# Substitutions in a minibinder against a Cellulomonas iron chaperone

Target, a Cellulomonas iron chaperone (possibly a single domain): MTDDVEAYFASAPEPHRTTLLAMRATLAELLPEAVETISYGLPTFTVGGKGVAGIGFAARHCQYLPMSGAVTTTLADQLTGYSTSKGAVRVPVDAPLPRELLAALVEARLTEIAAKRG

Starting minibinder: SREKFRKKLEEYKKLFDKYIRAKRSGGSVSEEHLKKLFRLIVSLIKEAKKKRAQGDDDDDDDDDDYAELMIMFENLAAYAEEDDELEKLLRSL

In silico complex, binder last:
């Protein structure tokens, strides 16, 4: 599992790889208990079997996936200036999401997970 | 119907996992396998949009299904960078 995650990042071209690794480092700090695995074809931080955050690349952008169809709507004001869908935030190939925004995205998803556990 | 939707989603996950394992080992899946993946995700998105357009569904389960579907769609789109069909579906949401 860890080998698959490392292989994913190694396969990324520059500048994507540097950008992804910056976000990976920040997410690891925000989610110290998370396990990294490949889910849905890209590196995902999981907590208690639930996906919290995913990151990946495409030819002309990187991605952050909140593992939620609601988080990008909930945080719309903080995502002004980014191209978003219900399931992803497009990230410039050379500009990782800032720590404050990553923290907000992660917190929103963790709150969502906690609410569903009831 | 919801159980049927969830079963189709689980089938998609199985096919996608096989695709990923093949790609990680330096292999590939058949063109037929890739087409089945795309047809399944497209069918699931159309079904979810249709249910939302009907306006008869306020329960949380449909929102959860749609959310997971959108995440899986975005993940597939990243792997299939040159697939305009998936991009067109995303833009139509």
């Amino acid at each position: 599992m860890t080998d698959d995650v490392e292989a994913y990042f190694a396969s990324a071209p520059e500048p994507h790889r540097t950008t992804l690794l910056a976000m990976r480092a920040t997410l690891a700090e925000l989610l110290p208990e998370a396990v990294e695995t490949i889910s849905y074809g890209l590196p995902t931080f999981t907590v208690g079997g639930k996906g919290v955050a995913g990151i990946g690349f495409a030819a002309r952008h990187c991605q952050y996936l909140p593992m939620s169809g609601a988080v990008t709507t909930t945080l719309a004001d903080q995502l002004t200036g980014y191209s978003t869908s219900k399931g992803a935030v497009r990230v410039p190939v050379d500009a990782p999401l800032p720590r404050e925004l990553l923290a907000a995205l992660v917190e929103a998803r963790l709150t969502e997970i906690a609410a569903k556990r009831g | 119907s919801r159980e049927k939707f969830r079963k189709k989603l689980e089938e998609y996950k199985k096919l996608f996992d096989k695709y990923i394992r093949a790609k990680r080992s330096g292999g590939s899946v058949s063109e037929e396998h890739l087409k089945k993946l795309f047809r399944l995700i497209v069918s699931l998105i159309k079904e979810a949009k249709k249910k939302r357009a009907q306006g008869d569904d306020d329960d949380d389960d449909d929102d959860d299904d749609y959310a997971e579907l959108m995440i899986m769609f975005e993940n597939l789109a990243a792997y299939a960078e040159e697939d305009d069909e998936l991009e067109k579906l995303l833009r139509s949401l």

All structures and binding effects below are a prediction model's presumably sensible estimates, and none was measured.

## Mutant 1

Binder arginine 24, in helix 1, was changed to methionine in the starting design, which could not be placed reliably on the target. The ranking was essentially unchanged. Placement remained uncertain, and the start stayed the incumbent.

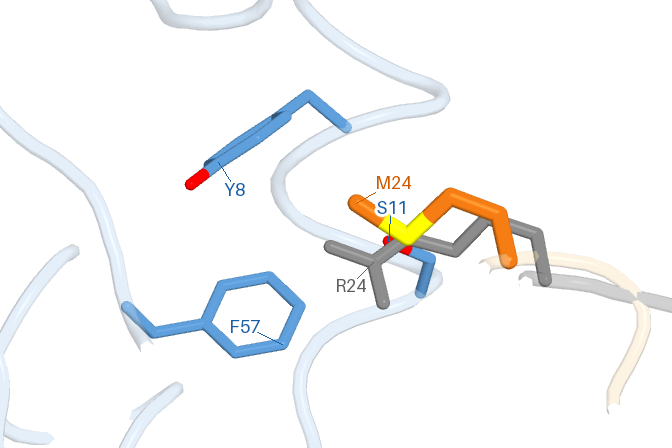
Arginine 24 (gray) to methionine (orange) with target Tyr8, Ser11 and Phe57 (blue), the old binder overlaid on the new pose. In every panel, a dashed line is a polar contact in that particular model; a bond that most other predictions lack is treated as absent in the text.

## Mutant 2

Binder glycine 55, in a loop, became aspartate, and asparagine 75, in helix 3, became valine; neither had assignable contacts. The mutant ranked far better and became the incumbent. Val75 lightly touched target Tyr40, Leu42 and Leu65, while Asp55 made no lasting contact. Valine plausibly suited this hydrophobic patch, although neither substitution was tested alone.

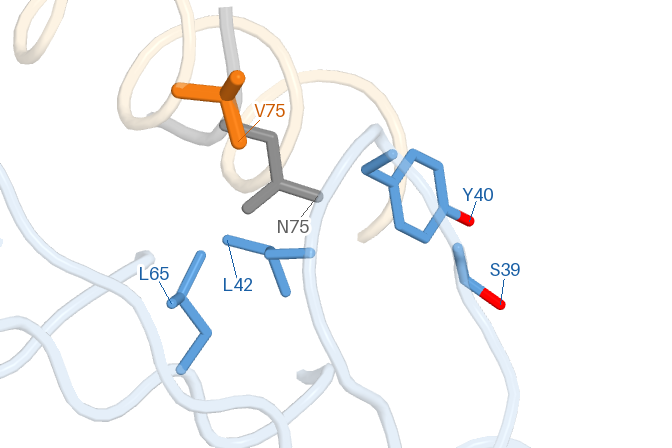
Asparagine 75 to valine, with target Ser39, Tyr40, Leu42 and Leu65.

## Mutant 3

Binder aspartate 63, which grazed target Lys116 from helix 3, was lengthened to glutamate. The mutant ranked level with the incumbent and was not kept. Glu63 preserved both the charge and the marginal contact.

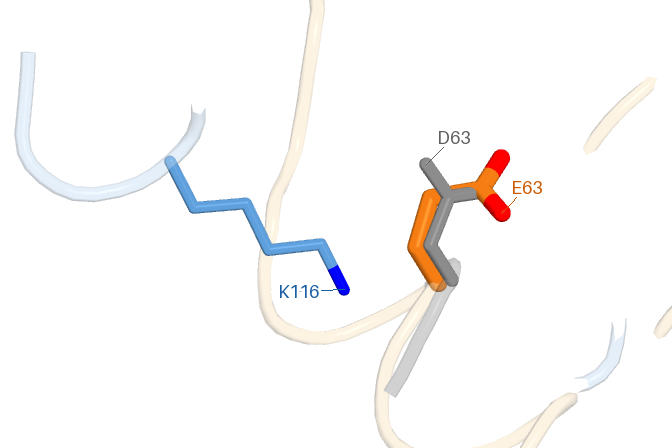
Aspartate 63 to glutamate, with target Lys116.

## Mutant 4

Isoleucine 20 to phenylalanine was combined with glutamate 82 to valine. These binder residues had brushed target Gly41 and Ala59, respectively. The pair was expected to hurt binding and was dropped. Phe20 rested against Gly41, but Val82 made no contact, and binder Tyr66 and Met70 lost their packing at target Gly69 and Lys86. Binder Arg91 also approached target Arg90, suggesting a shifted pose with some charge repulsion.

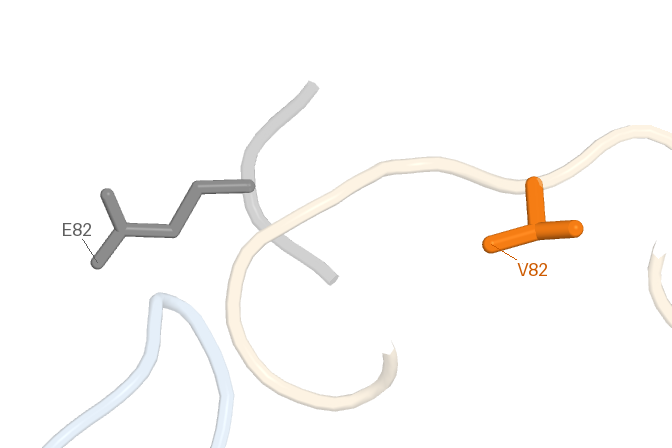
Glutamate 82 to valine, with the old binder overlaid on the new pose and no target residue near enough to draw.

## Mutant 5

In binder helix 1, phenylalanine 16 became leucine and arginine 24 became glutamate. They had lain against target Tyr40 and Tyr8, respectively. This mutant ranked far worse and was discarded. Leu16 lost Tyr40, Glu24 only skimmed target Gly41, and binder Glu74 lost its backbone hydrogen bond to target Gln63. Giving up both tyrosine contacts may have loosened the helix.

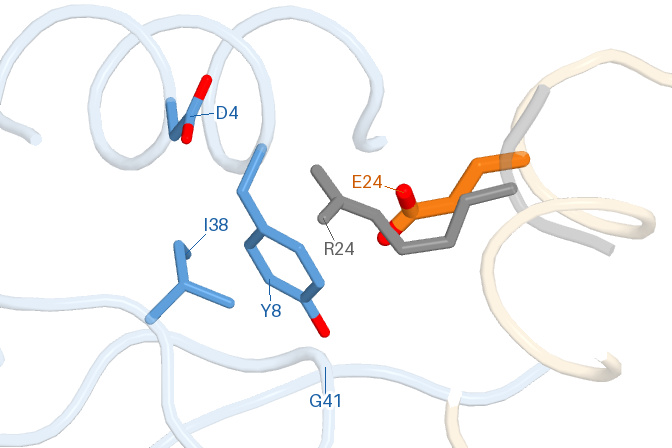
Arginine 24 to glutamate, with target Asp4, Tyr8, Ile38 and Gly41.

## Mutant 6

Binder glutamate 81 was changed to arginine. From its loop, it had hydrogen-bonded to target His61 and the backbone of Ala59 and Arg60, and formed a salt bridge with target Arg90. The reversal was expected to hurt binding severely and was rejected. Arg81 lost these bonds and placed a positive charge beside Arg90, which probably repelled it.

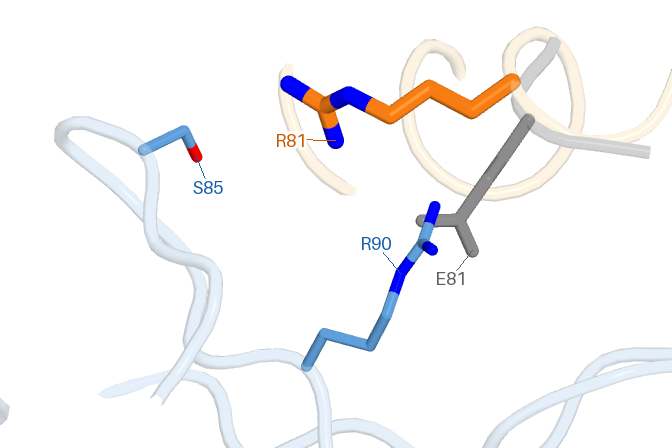
Glutamate 81 to arginine, with target Ser85 and Arg90 and the old binder overlaid on the new pose.

## Mutant 7

Binder phenylalanine 16, which leaned on target Tyr40, became tyrosine. No real change in rank followed, and the incumbent stood. Tyr16 retained the packing and added a hydrogen bond to the Tyr40 backbone, while binder Tyr66 lost target Lys86. Either aromatic ring appeared adequate.

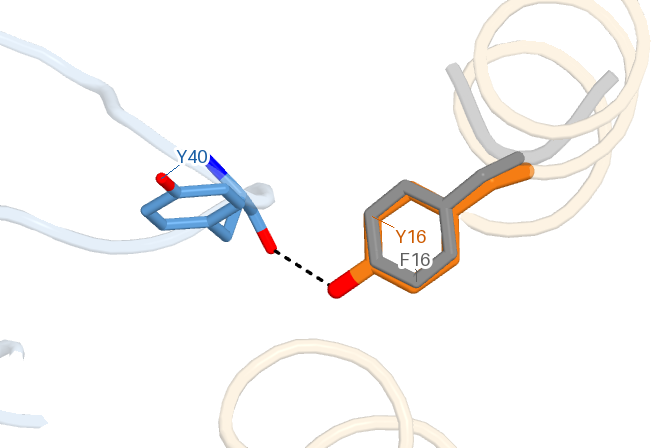
Phenylalanine 16 to tyrosine, with target Tyr40.

## Mutant 8

Binder isoleucine 41, a helix 2 residue without persistent target contacts, was shortened to alanine. The substitution was expected neither to help nor to hurt, and was not retained. Ala41 likewise stayed clear of the target.

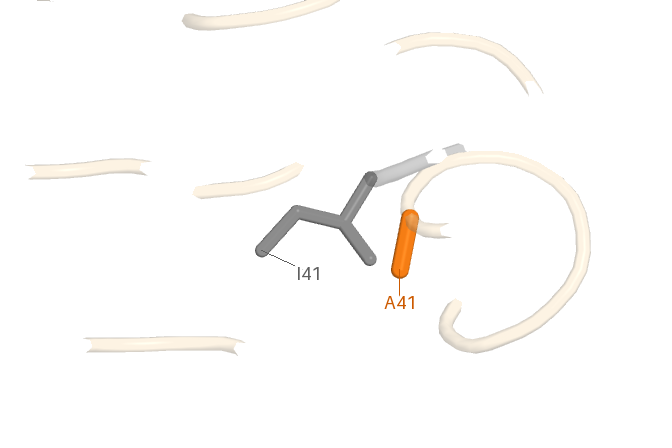
Isoleucine 41 to alanine, with no target residue near enough to draw.

## Mutant 9

Binder methionine 72, set against target Tyr40 in helix 3, became tyrosine. The mutant ranked about the same, leaving the incumbent in place. Tyr72 kept that contact and binder Val75 settled onto target Leu42. These may have balanced the loss of contacts from binder Asp60 and Asp64 to target Lys116, and from binder Tyr66 to target Gly69.

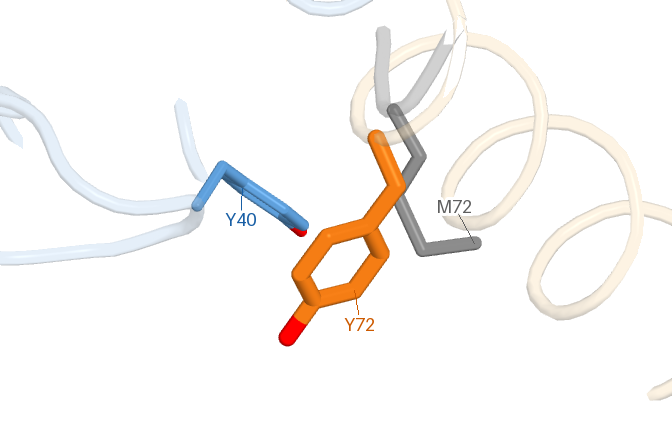
Methionine 72 to tyrosine, with target Tyr40.

## Mutant 10

Phenylalanine 16 to leucine was paired with isoleucine 20 to valine, at binder positions that had pressed on target Tyr40 and grazed Gly41. The result ranked worse and was set aside. Val20 fitted against Gly41, but Leu16 again failed to hold Tyr40. The shared loss with mutant 5 suggested that position 16 needed a ring, although leucine was never tested alone.

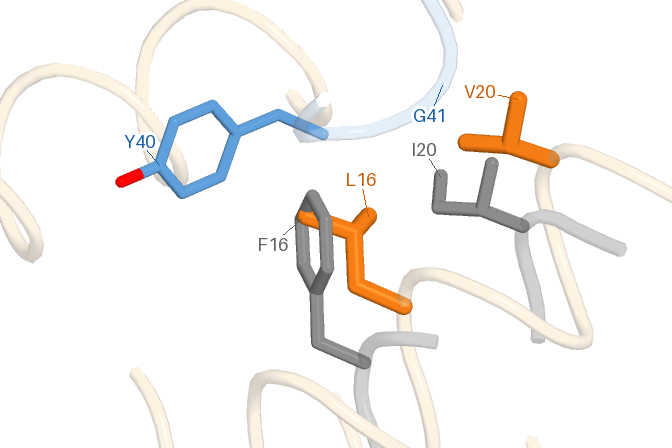
Isoleucine 20 to valine and phenylalanine 16 to leucine, with target Tyr40 and Gly41.

## Mutant 11

Binder phenylalanine 16, beside target Tyr40, became tyrosine, while tyrosine 66, which covered target Gly69 and Lys86, became arginine. Together they were expected to hurt binding and were not kept. Tyr16 behaved as before, but Arg66 made no stable contact, and binder Arg52 came near the like-charged Lys86. Since Tyr16 alone had been neutral, Arg66 was the likely cause, perhaps because a cation poorly replaced a ring beside lysine.

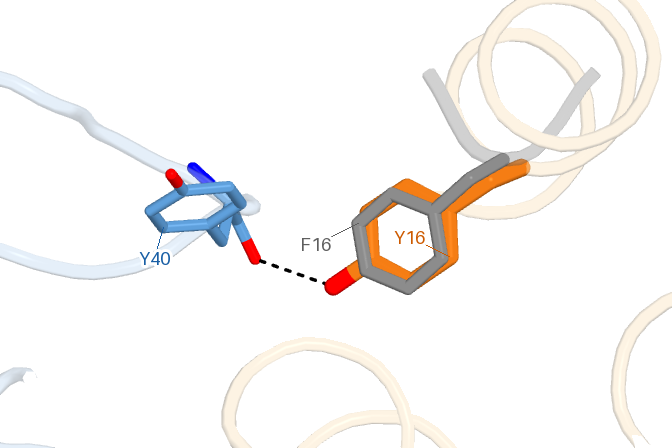
Phenylalanine 16 to tyrosine, with target Tyr40.

## Mutant 12

Binder leucine 90, in helix 4 and without a lasting target contact, was changed to glycine. The mutant ranked far better and replaced the incumbent. Gly90 itself merely brushed target Ser85, but the surrounding contacts rearranged. Binder Asp83 formed a salt bridge with target Arg90, binder Glu87 hydrogen-bonded to target Ser83, and binder Val75 nestled against target Leu42. Binder Glu81 gave up its bonds to target Ala59, His61 and Arg90. Removing the side chain may have let helix 4 seat differently.

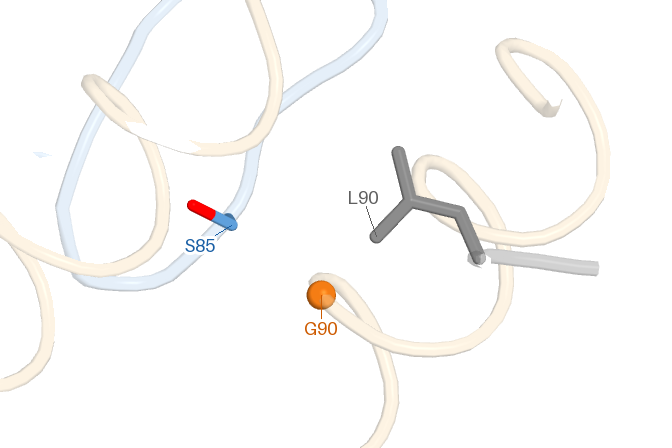
Leucine 90 to glycine, with target Ser85 and the old binder overlaid on the new pose.

## Mutant 13

Binder glutamate 10, away from the interface, became lysine, and isoleucine 71, lodged against target Tyr40 and Met67, became threonine. The ranking hardly moved, and neither was carried forward. Thr71 held both contacts and Lys10 made none. New interactions, including a backbone hydrogen bond from binder Gly90 to target Lys86, may have offset losses that included the binder's Asp83 salt bridge.

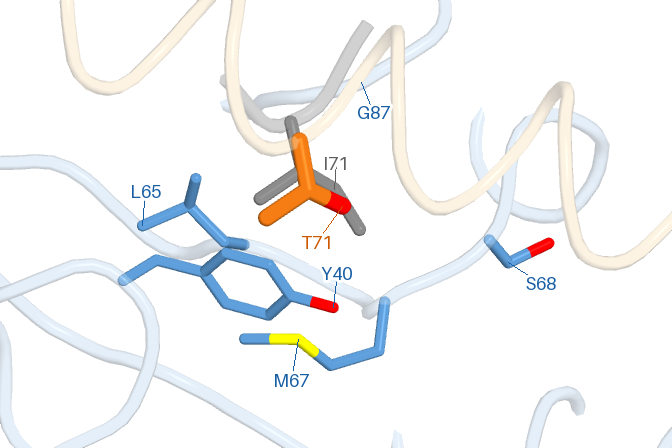
Isoleucine 71 to threonine, with target Tyr40, Leu65, Met67, Ser68 and Gly87.

## Mutant 14

In binder helix 3, aspartate 64 became serine and glutamate 68 became methionine. The former had made a salt bridge with target Lys116; the latter had touched and hydrogen-bonded to target Tyr40. The pair was expected to hurt binding greatly and was discarded. Ser64 lost its partner, and Met68 kept only the packing. Either missing polar bond could have contributed.

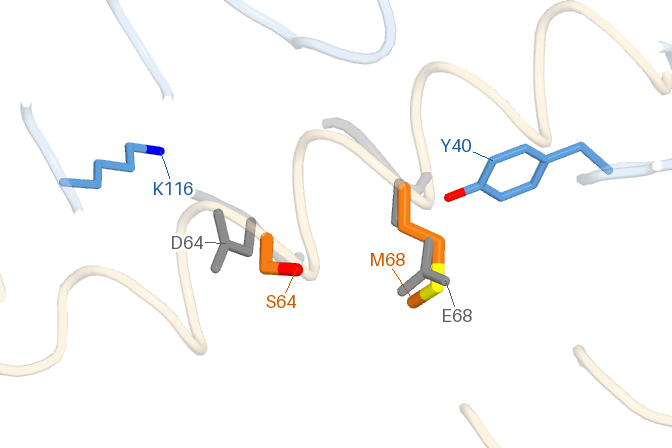
Glutamate 68 to methionine and aspartate 64 to serine, with target Tyr40 and Lys116.

## Mutant 15

Binder aspartate 64, the partner of target Lys116, was changed alone to asparagine. It ranked far worse, and the incumbent remained. The similarly sized but neutral Asn64 only grazed the lysine, implicating the lost charge. Mutant 9 had shed this bridge without penalty, but in an earlier design and with aspartate still present.

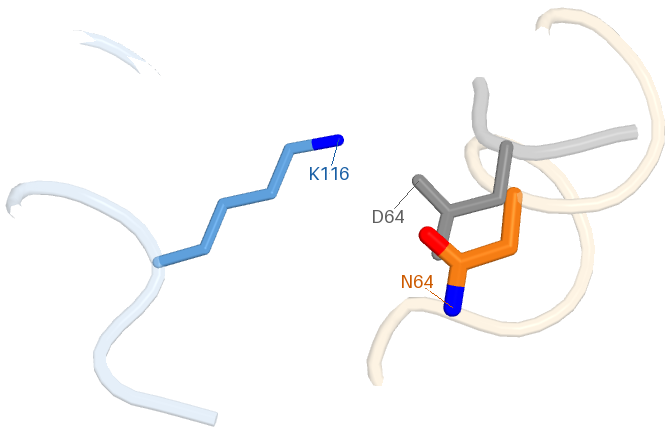
Aspartate 64 to asparagine, with target Lys116.

## Mutant 16

Binder alanine 53, which had no target contact, became lysine, and glutamate 87 became glutamine. Glu87 had hydrogen-bonded to target Ser83 and formed a close salt bridge with target Arg90. The mutant ranked far worse and was rejected. Lys53 contacted nothing on the target, Gln87 scarcely reached Arg90, and binder Asp83 also lost its bridge. Leaving Arg90 without these acids was a plausible cause, though Lys53 could not be excluded.

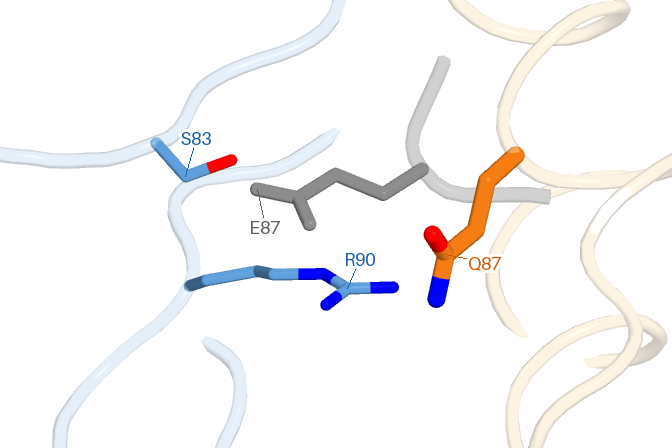
Glutamate 87 to glutamine, with target Ser83 and Arg90.

## Mutant 17

Aspartate 83 to serine was combined with glutamate 87 to glutamine. Both binder acids had paired with target Arg90, and Glu87 also with target Ser83. The combination was expected to hurt binding and was dropped. Gln87 still lay against Arg90, but both salt bridges and the hydrogen bond disappeared, again suggesting a need for negative charge. The retained packing may explain the smaller penalty than in mutant 16.

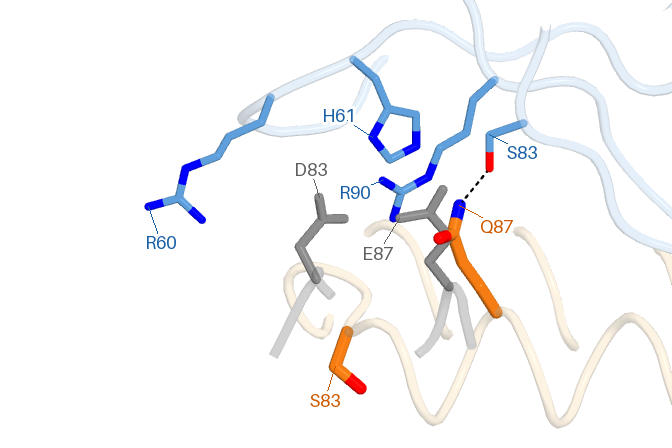
Glutamate 87 to glutamine and aspartate 83 to serine, with target Arg60, His61, Ser83 and Arg90.

## Final design and target preferences

Mutant 12 was the best overall, carrying glycine 55 to aspartate, asparagine 75 to valine and leucine 90 to glycine. It ranked far better than the start, with a confidently predicted interface.

Final sequence: SREKFRKKLEEYKKLFDKYIRAKRSGGSVSEEHLKKLFRLIVSLIKEAKKKRAQDDDDDDDDDDDYAELMIMFEVLAAYAEEDDELEKLGRSL

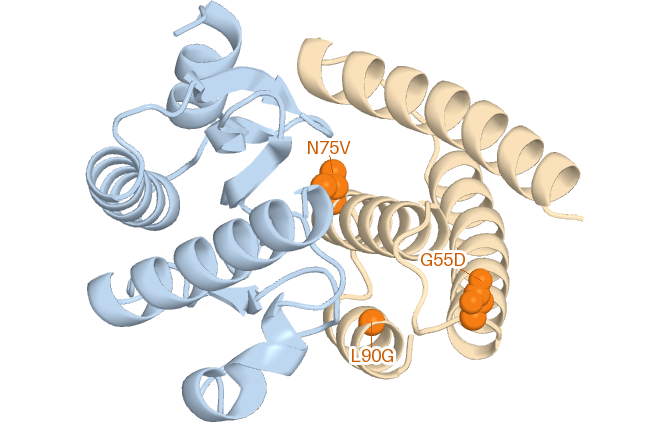
The final complex, with the target pale blue, the binder pale orange and side chains that differ from the start as orange spheres.

The predictions favored an interface centered on binder helix 3. Target Tyr40 was surrounded by an aromatic residue at binder position 16, a hydrogen-bonding glutamate at 68, and packing side chains at 71 and 72, where threonine and tyrosine were tolerated, respectively. Binder Val75 met target Leu42, binder Tyr66 and Met70 lay against target Lys86, and binder Glu74 hydrogen-bonded to target Gln63 and Ser85.

The models also preferred acids facing the target's basic residues, at binder position 64 for Lys116 and at 87, supported by 83, for Arg90. Glycine was favored over leucine at binder position 90. They argued against neutralizing those acids, placing arginine at binder positions 66 or 81, and probably removing the ring at position 16.